Designing a minibinder against a DUF4332 domain-containing protein

The target is a DUF4332 domain-containing protein from Ignavibacteriota, possibly a single domain of it.

Target sequence: MSILDDHSSHAAEQLEWRVSDLPMLRDGYADKLASAGITSFRDILSLATGPSDRRKLAQDLHMEETWLWSAVTATEMAVTLKLDKLTWQLLVNNGVYDARELGRCICSQLHRKLLAYKPVNHQARLTVPSIGKLQNLIDAALVSPRLITK

Starting binder, 94 residues: DSLLEELREEFRRVLAGDETDEEADERYRRLFPDEELRRYMRHSRRNLREGIEYFRELLEEAEDEESREEIREEFQEFYERLFRFIRRLARRFQ

The predicted pose of the binder on its target:
């Protein structure tokens, strides 16, 4: 069964997050995805099972396949690691779009990069996790199974 | 048990800084027959070694004792989380 079915006894909070929460959204992409019925992280992960379906959707909506894949992996990272939204957005804004990528990071190097990050958006203040928490996330990502098909 | 003692000694060796990556890898091949566990050991060694240097730099740059104490607490948390991770993984291979 899929990861979505494995959580039947209690739902992962991240599955209810919205496409509009993705920090790497391009202009108009949220509306394009909504026109195809894709508005939640649960919907984004439904794209994980079919590379042909993902390619066709990208063509139909005039979206880049590589962007769509990055959205899927960023969503998987949030769900499988149970990231809080601010930590997840911080990682994505710093180029970490995939749990496999996160698991290969050197914690001290990533922590230094996150501390140097200056948000462009004046609204949200992102809190950098402690080095210990960040190491725990990296370690969890390292052993995280890949649940999606490229 | 002997696996836990080996892991404690491994972290002690990394703190001491006496061993090259190649020397550690040779020792891992001898001590840990499973290739996947060896991969995790290399990950933990790399992160601990880089982390030790990072925290050393932070301590050298700190301007007061309050800042140094916060840095020491962060290092302790980092060290403990990394050790617990590799301990849990290593027990899966016993």
């Amino acid at each position: 069964m899929s990861i979505l079915d494995d959580h039947s006894s209690h739902a992962a909070e991240q599955l209810e997050w919205r496409v509009s929460d993705l920090p790497m959204l391009r202009d108009g992409y949220a509306d394009k995805l909504a026109s195809a019925g894709i508005t939640s992280f649960r919907d984004i992960l439904s794209l994980a099972t079919g590379p042909s379906d993902r390619r066709k959707l990208a063509q139909d909506l005039h979206m880049e396949e590589t962007w769509l894949w990055s959205a899927v992996t960023a969503t998987e990272m949030a769900v499988t690691l149970k990231l809080d939204k601010l930590t997840w957005q911080l990682l994505v804004n710093n180029g970490v779009y995939d749990a496999r990528e996160l698991g290969r990071c050197i914690c001290s190097q990533l922590h230094r990069k996150l501390l140097a990050y200056k948000p462009v958006n004046h609204q949200a203040r992102l809190t950098v996790p402690s080095i210990g928490k960040l190491q725990n996330l990296i370690d969890a990502a390292l052993v995280s199974p890949r649940l999606i098909t490229k | 048990d002997s696996l836990l003692e080996e892991l404690r000694e491994e972290f002690r060796r990394v703190l001491a800084g006496d061993e090259t990556d190649e020397e550690a890898d040779e020792r891992y091949r001898r001590l840990f027959p499973d290739e996947e566990l060896r991969r995790y050991m290399r990950h933990s060694r790399r992160n601990l070694r880089e982390g030790i240097e990072y925290f050393r730099e932070l301590l050298e740059e700190a301007e007061d004792e309050e800042s140094r104490e916060e840095i020491r607490e962060e290092f302790q948390e980092f060290y403990e989380r990394l050790f617990r991770f590799i301990r849990r993984l290593a027990r899966r291979f016993q």

The site is mostly helical and lies between the target's Gly103 and Val143, with loop residues at Cys105, Ile106 and Ser130. The binder faces it with helices 3 and 4. All structures and binding outcomes here are computed, not measured. Each variant is compared with the parent, the best design so far, and every change is made in the binder.

1. Problem: Asn47 hydrogen-bonds to the target's Cys107 backbone, Gly51 grazes its Ser108, and Phe85 rests against its Asp139, Leu142 and Val143. What do N47F, G51N and F85T do? Solution: They are predicted to destabilize the complex greatly, leaving no reliable placement for the binder. Phenylalanine's ring cannot replace the hydrogen bond and threonine offers less hydrophobic surface, so either could contribute.

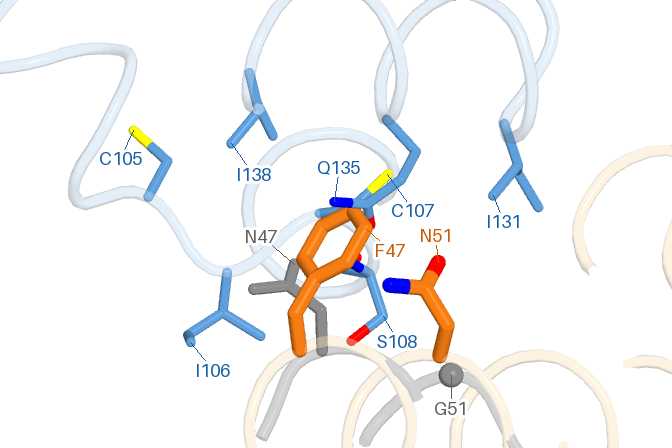
N47F and G51N overlaid on the earlier pose near the target's Cys107, Ser108 and Gln135, with old side chains gray, new ones orange and target residues blue. Dashes in these pictures mark polar contacts in a single prediction; the discussion ignores those that don't recur across predictions.

2. Problem: Arg46 lies against the target's Ile106, while Arg88 has no lasting contact. How does a variant with R46Y and R88K fare? Solution: The predicted loss is large, and the binding geometry becomes uncertain. Arginine's flexible chain may suit Ile106 better than a rigid ring, though R88K cannot be excluded as a cause.

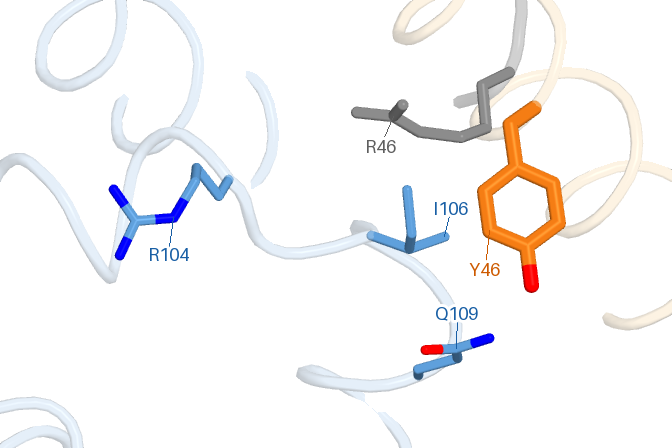
R46Y with the target's Arg104, Ile106 and Gln109.

3. Problem: Phe78 touches the target's Ile131 and Gln135, and Leu89 its Val143. What follows from F78L and L89I? Solution: The modelled interaction is essentially unchanged, so the parent stays. Leu78 keeps Gln135 but loses Ile131, and Ile89 only brushes Val143. Both positions seem to tolerate another hydrophobic shape.

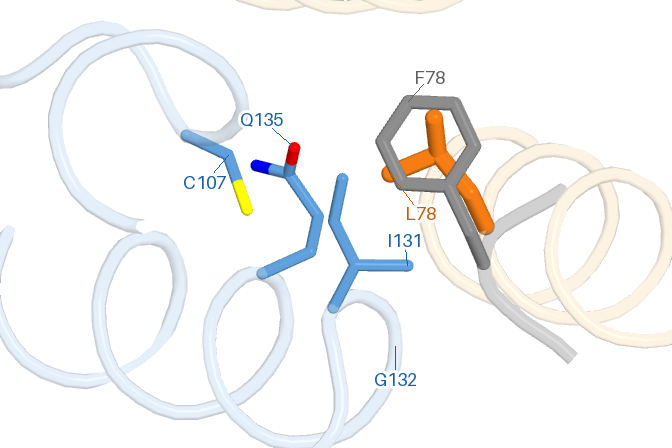
F78L with the target's Ile131 and Gln135.

4. Problem: Arg46 meets the target's Ile106. Tyr54 nestles among its Ser108, His111, Arg112 and Ile131, hydrogen-bonding to His111. What happens with R46D and Y54L? Solution: The modelled interaction gets much weaker, with no dependable pose. Aspartate is short and charged beside a hydrophobic residue, and leucine lacks tyrosine's ring and hydroxyl; either might be responsible.

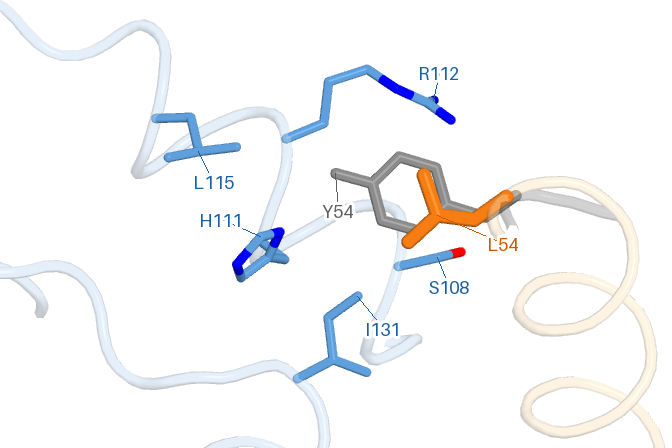
Y54L with the target's Ser108, His111, Arg112 and Ile131.

5. Problem: Asn47 bonds to the target's Cys107 backbone and touches its Gln135. Glu74 skims the target's Ile131, and loop residue Asp34 has no steady partner. What do D34N, N47Q and E74Q bring? Solution: A predicted gain, and this variant becomes the parent. Gln47 keeps the old contacts and also bonds to the Cys105 backbone, while the other two positions gain none. The longer amide's reach is a plausible explanation, although removing two negative charges may also matter.

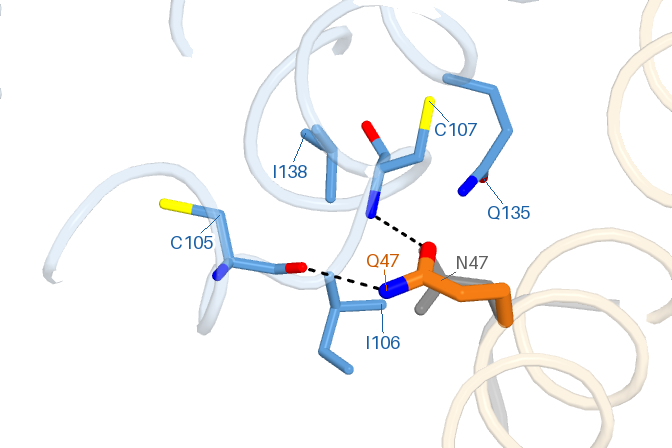
N47Q with the target's Cys105, Cys107 and Gln135.

6. Problem: Tyr40 covers the target's Leu142 and Val143, and Glu77 sits against its Gly132. What is the effect of Y40W and E77Y? Solution: The pair is predicted to destabilize the complex substantially. Both new rings keep the old partners, and the binder's Arg81 loses touch with Gly132. The added bulk may fit poorly, but the contacts hardly explain so large a drop.

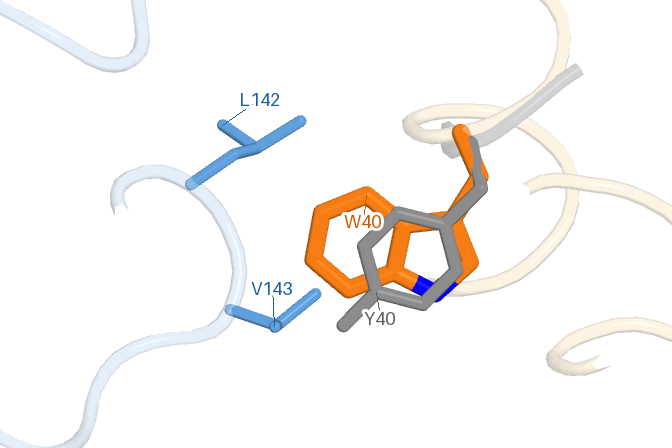
Y40W with the target's Leu142 and Val143.

7. Problem: Arg39 just reaches the target's Leu142, Tyr54 bonds to its His111, and Phe85 lies over its Asp139, Leu142 and Val143. Where do R39Q, Y54F and F85L lead? Solution: To a large predicted loss, with the binder's position unresolved. Phe54 lacks the hydroxyl for the His111 bond, and Leu85 is smaller than the ring it replaces. Either could be costly.

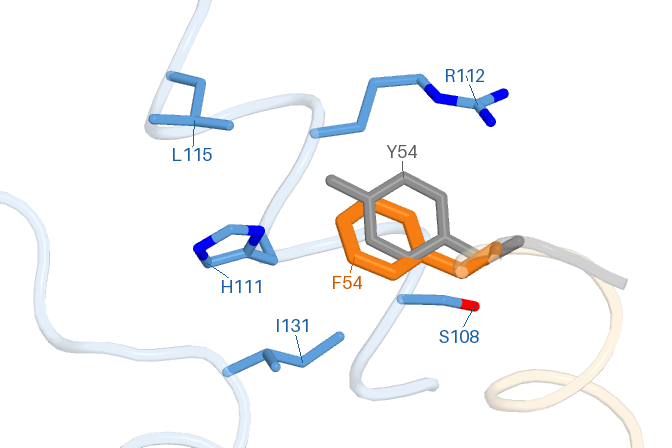
Y54F overlaid on the earlier pose, with the target's His111, Arg112 and Ile131.

8. Problem: Gln47 bonds to the target's backbone at Cys105 and Cys107, and Glu77 touches its Gly132. How does the complex respond to Q47L and E77L? Solution: The modelled interaction weakens sharply, and no trustworthy pose emerges. Leucine's side chain cannot hydrogen-bond, so Leu47 probably leaves those backbone groups unpartnered. E77L may add to the cost.

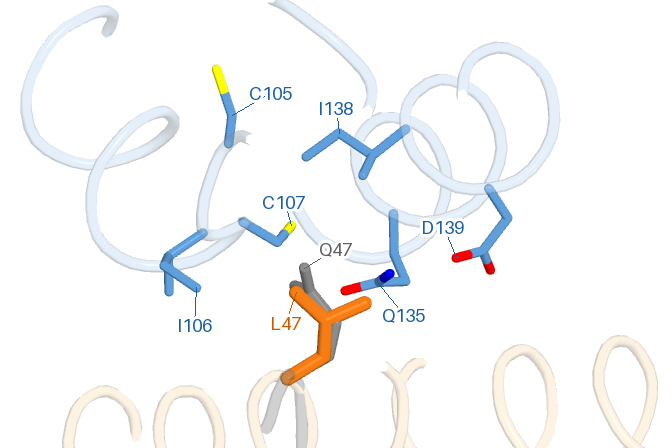
Q47L overlaid on the earlier pose, with the target's Cys105, Cys107 and Gln135.

9. Problem: Arg39 grazes the target's Leu142, Tyr54 bonds to its His111, and Phe78 contacts its Ile131 and Gln135. What comes of R39P, Y54F and F78H? Solution: The predicted loss is severe, and the docking is uncertain. The hydroxyl at 54 is missing again, but proline may also disrupt helix 3, and histidine is a more polar neighbour for Ile131.

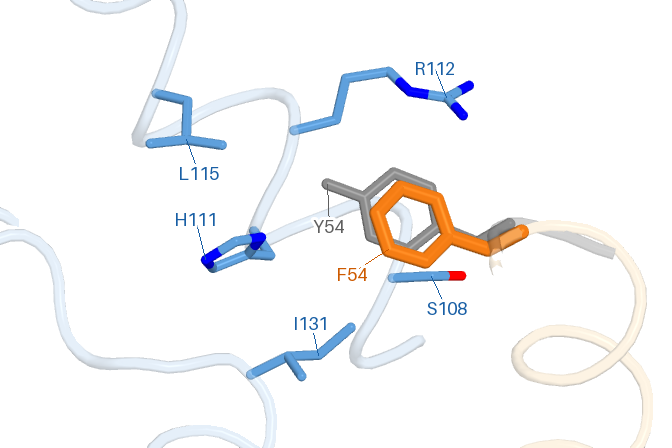
Y54F with the target's Ser108, His111 and Ile131.

10. Problem: Gln47 bonds to the target's backbone, Glu57 forms a salt bridge with its Arg112, and Phe85 meets its Asp139, Leu142 and Val143. What do Q47E, E57D and F85H do? Solution: They are predicted to destabilize the complex markedly, leaving no credible pose. Glutamate cannot donate hydrogen bonds as glutamine does, aspartate has less reach, and histidine is less hydrophobic than phenylalanine. Any of these could count.

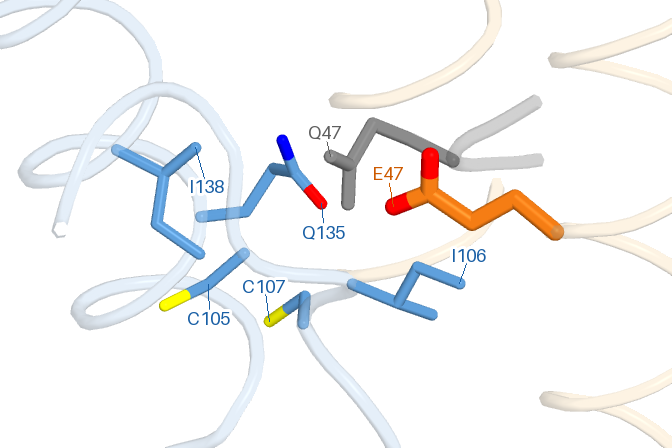
Q47E with the target's Cys105, Cys107 and Gln135.

11. Problem: Phe55 touches the target's Ile131, Glu57 pairs with its Arg112, and Arg81 lies along its Gly132 and Asn136. What results from F55Y, E57D and R81M? Solution: The modelled interaction gets weaker. Tyr55 keeps Ile131, Met81 keeps only Gly132, and Asp57 loses the salt bridge, probably because it is too short. The binder's Tyr54 also loses its bond to His111, and a new bond from Glu77 to the target's Ser130 apparently does not compensate.

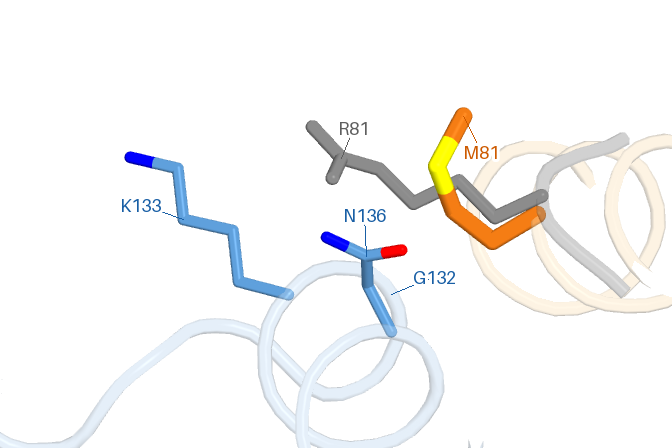
R81M with the target's Gly132, Lys133 and Asn136.

12. Problem: Phe55 leans on the target's Ile131, whereas Gln76 makes no regular contact. How do F55E and Q76R turn out? Solution: They are predicted to stabilize the complex, and both are carried forward. Neither new residue holds on to the target, but the binder's Phe75 now meets Ile131, and Tyr54 adds packing against His111. Removing the ring at 55 may let these neighbours settle in, though the two changes are not tested separately.

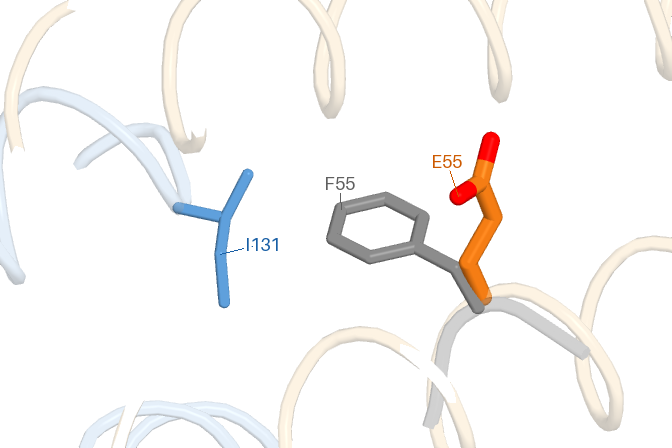
F55E with the target's Ile131.

13. Problem: Arg81 touches the target's Gly132, while Ala16 in helix 1 and Pro33 in a loop have no stable contact. What follows from A16R, P33G and R81A? Solution: The modelled interaction gets stronger, making this the new parent. Ala81 sits against the target's Gln135, Glu77 bonds to its Ser130, and positions 16 and 33 remain unengaged. A small residue at 81 may let helix 4 fit more closely. The Ser130 bond also appears in variant 11, so it alone does not ensure a predicted gain.

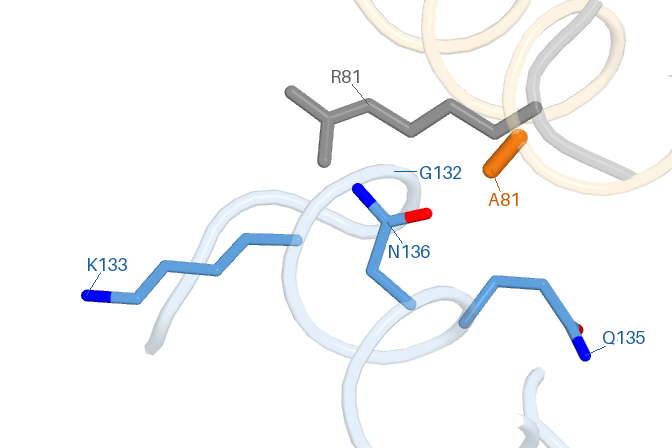
R81A with the target's Gly132, Gln135 and Asn136.

14. Problem: Leu15, Tyr28 and Glu55 have no persistent contact with the target. What is the effect of L15F, Y28F and E55M? Solution: Predicted binding stays about level, and the parent is kept. None of the new residues engages the target, suggesting that position 55 no longer needs to be hydrophobic.

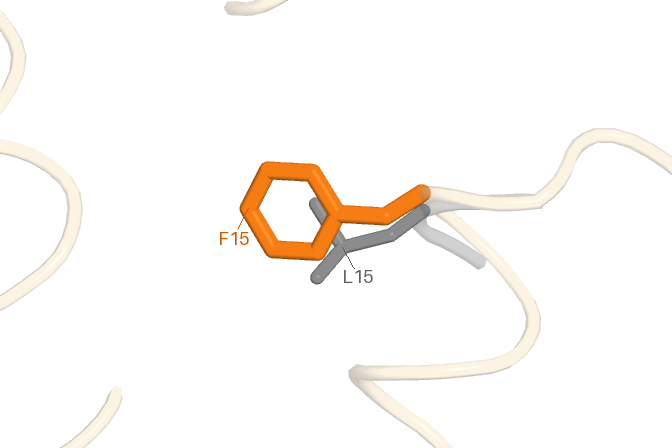
L15F, with no target residue close enough to draw.

15. Problem: Asp1, Glu73 and Ile86 make no steady contact with the target. What do D1S, E73R and I86V bring? Solution: There is no appreciable predicted gain or loss, so the parent remains. The replacements also stay out of contact, which probably explains why even a charge reversal is tolerated.

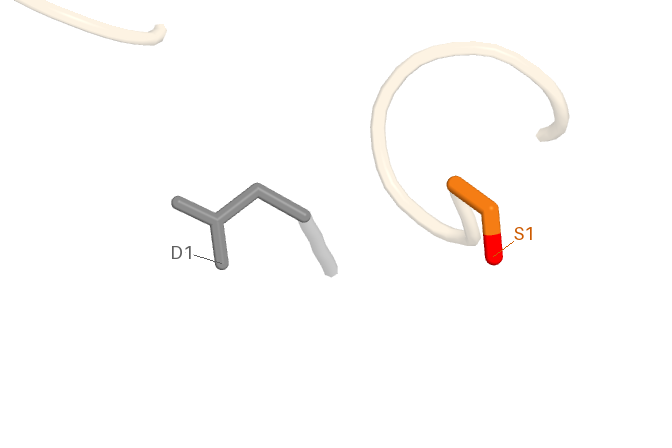
D1S with the old binder overlaid on the new pose and no target residue close enough to draw.

The best design is variant 13, carrying A16R, P33G, D34N, N47Q, F55E, E74Q, Q76R and R81A. Its modelled interaction is far stronger than the starting design's, and its interface is predicted with confidence.

Final sequence: DSLLEELREEFRRVLRGDETDEEADERYRRLFGNEELRRYMRHSRRQLREGIEYERELLEEAEDEESREEIREQFREFYEALFRFIRRLARRFQ

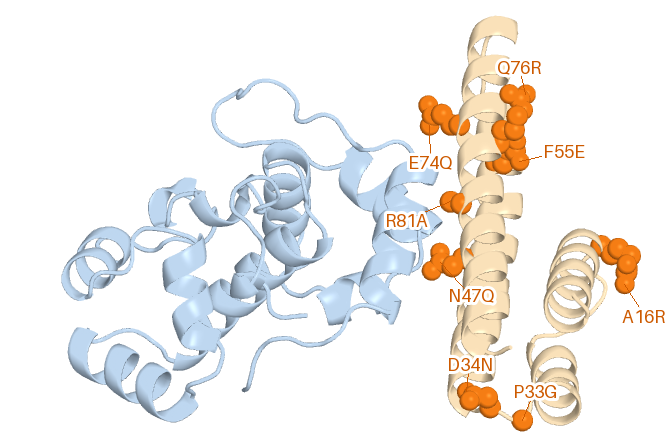
The final complex, with the target pale blue, the binder pale orange and side chains that differ from the start as orange spheres.

What does this target want? Since changes always come in groups, preferences at single positions are inferences. On binder helix 3, the predictions favor glutamine at 47 to bond with the target's Cys105 and Cys107 backbone, tyrosine at 54 to pack and bond at its His111, and glutamate at 57 to reach its Arg112. The binder's Arg46 and Glu50 flank the target's Ile106, and His43 bonds to its Asp139.

They also favor Tyr40 and Phe85 over the target's Leu142 and Val143, and hydrophobic side chains at 75 and 78 beside its Ile131. Along helix 4, the small Ala81 and Leu82 meet the target's Gln135, while Glu77 and Arg84 bond to its Ser130 and Asn136.

The predictions argue against hydrophobic or acidic residues at 47, losing the hydroxyl at 54, shortening 57, and replacing Arg46, Glu77 or Phe85. Tryptophan at 40 and proline within helix 3 are also suspect.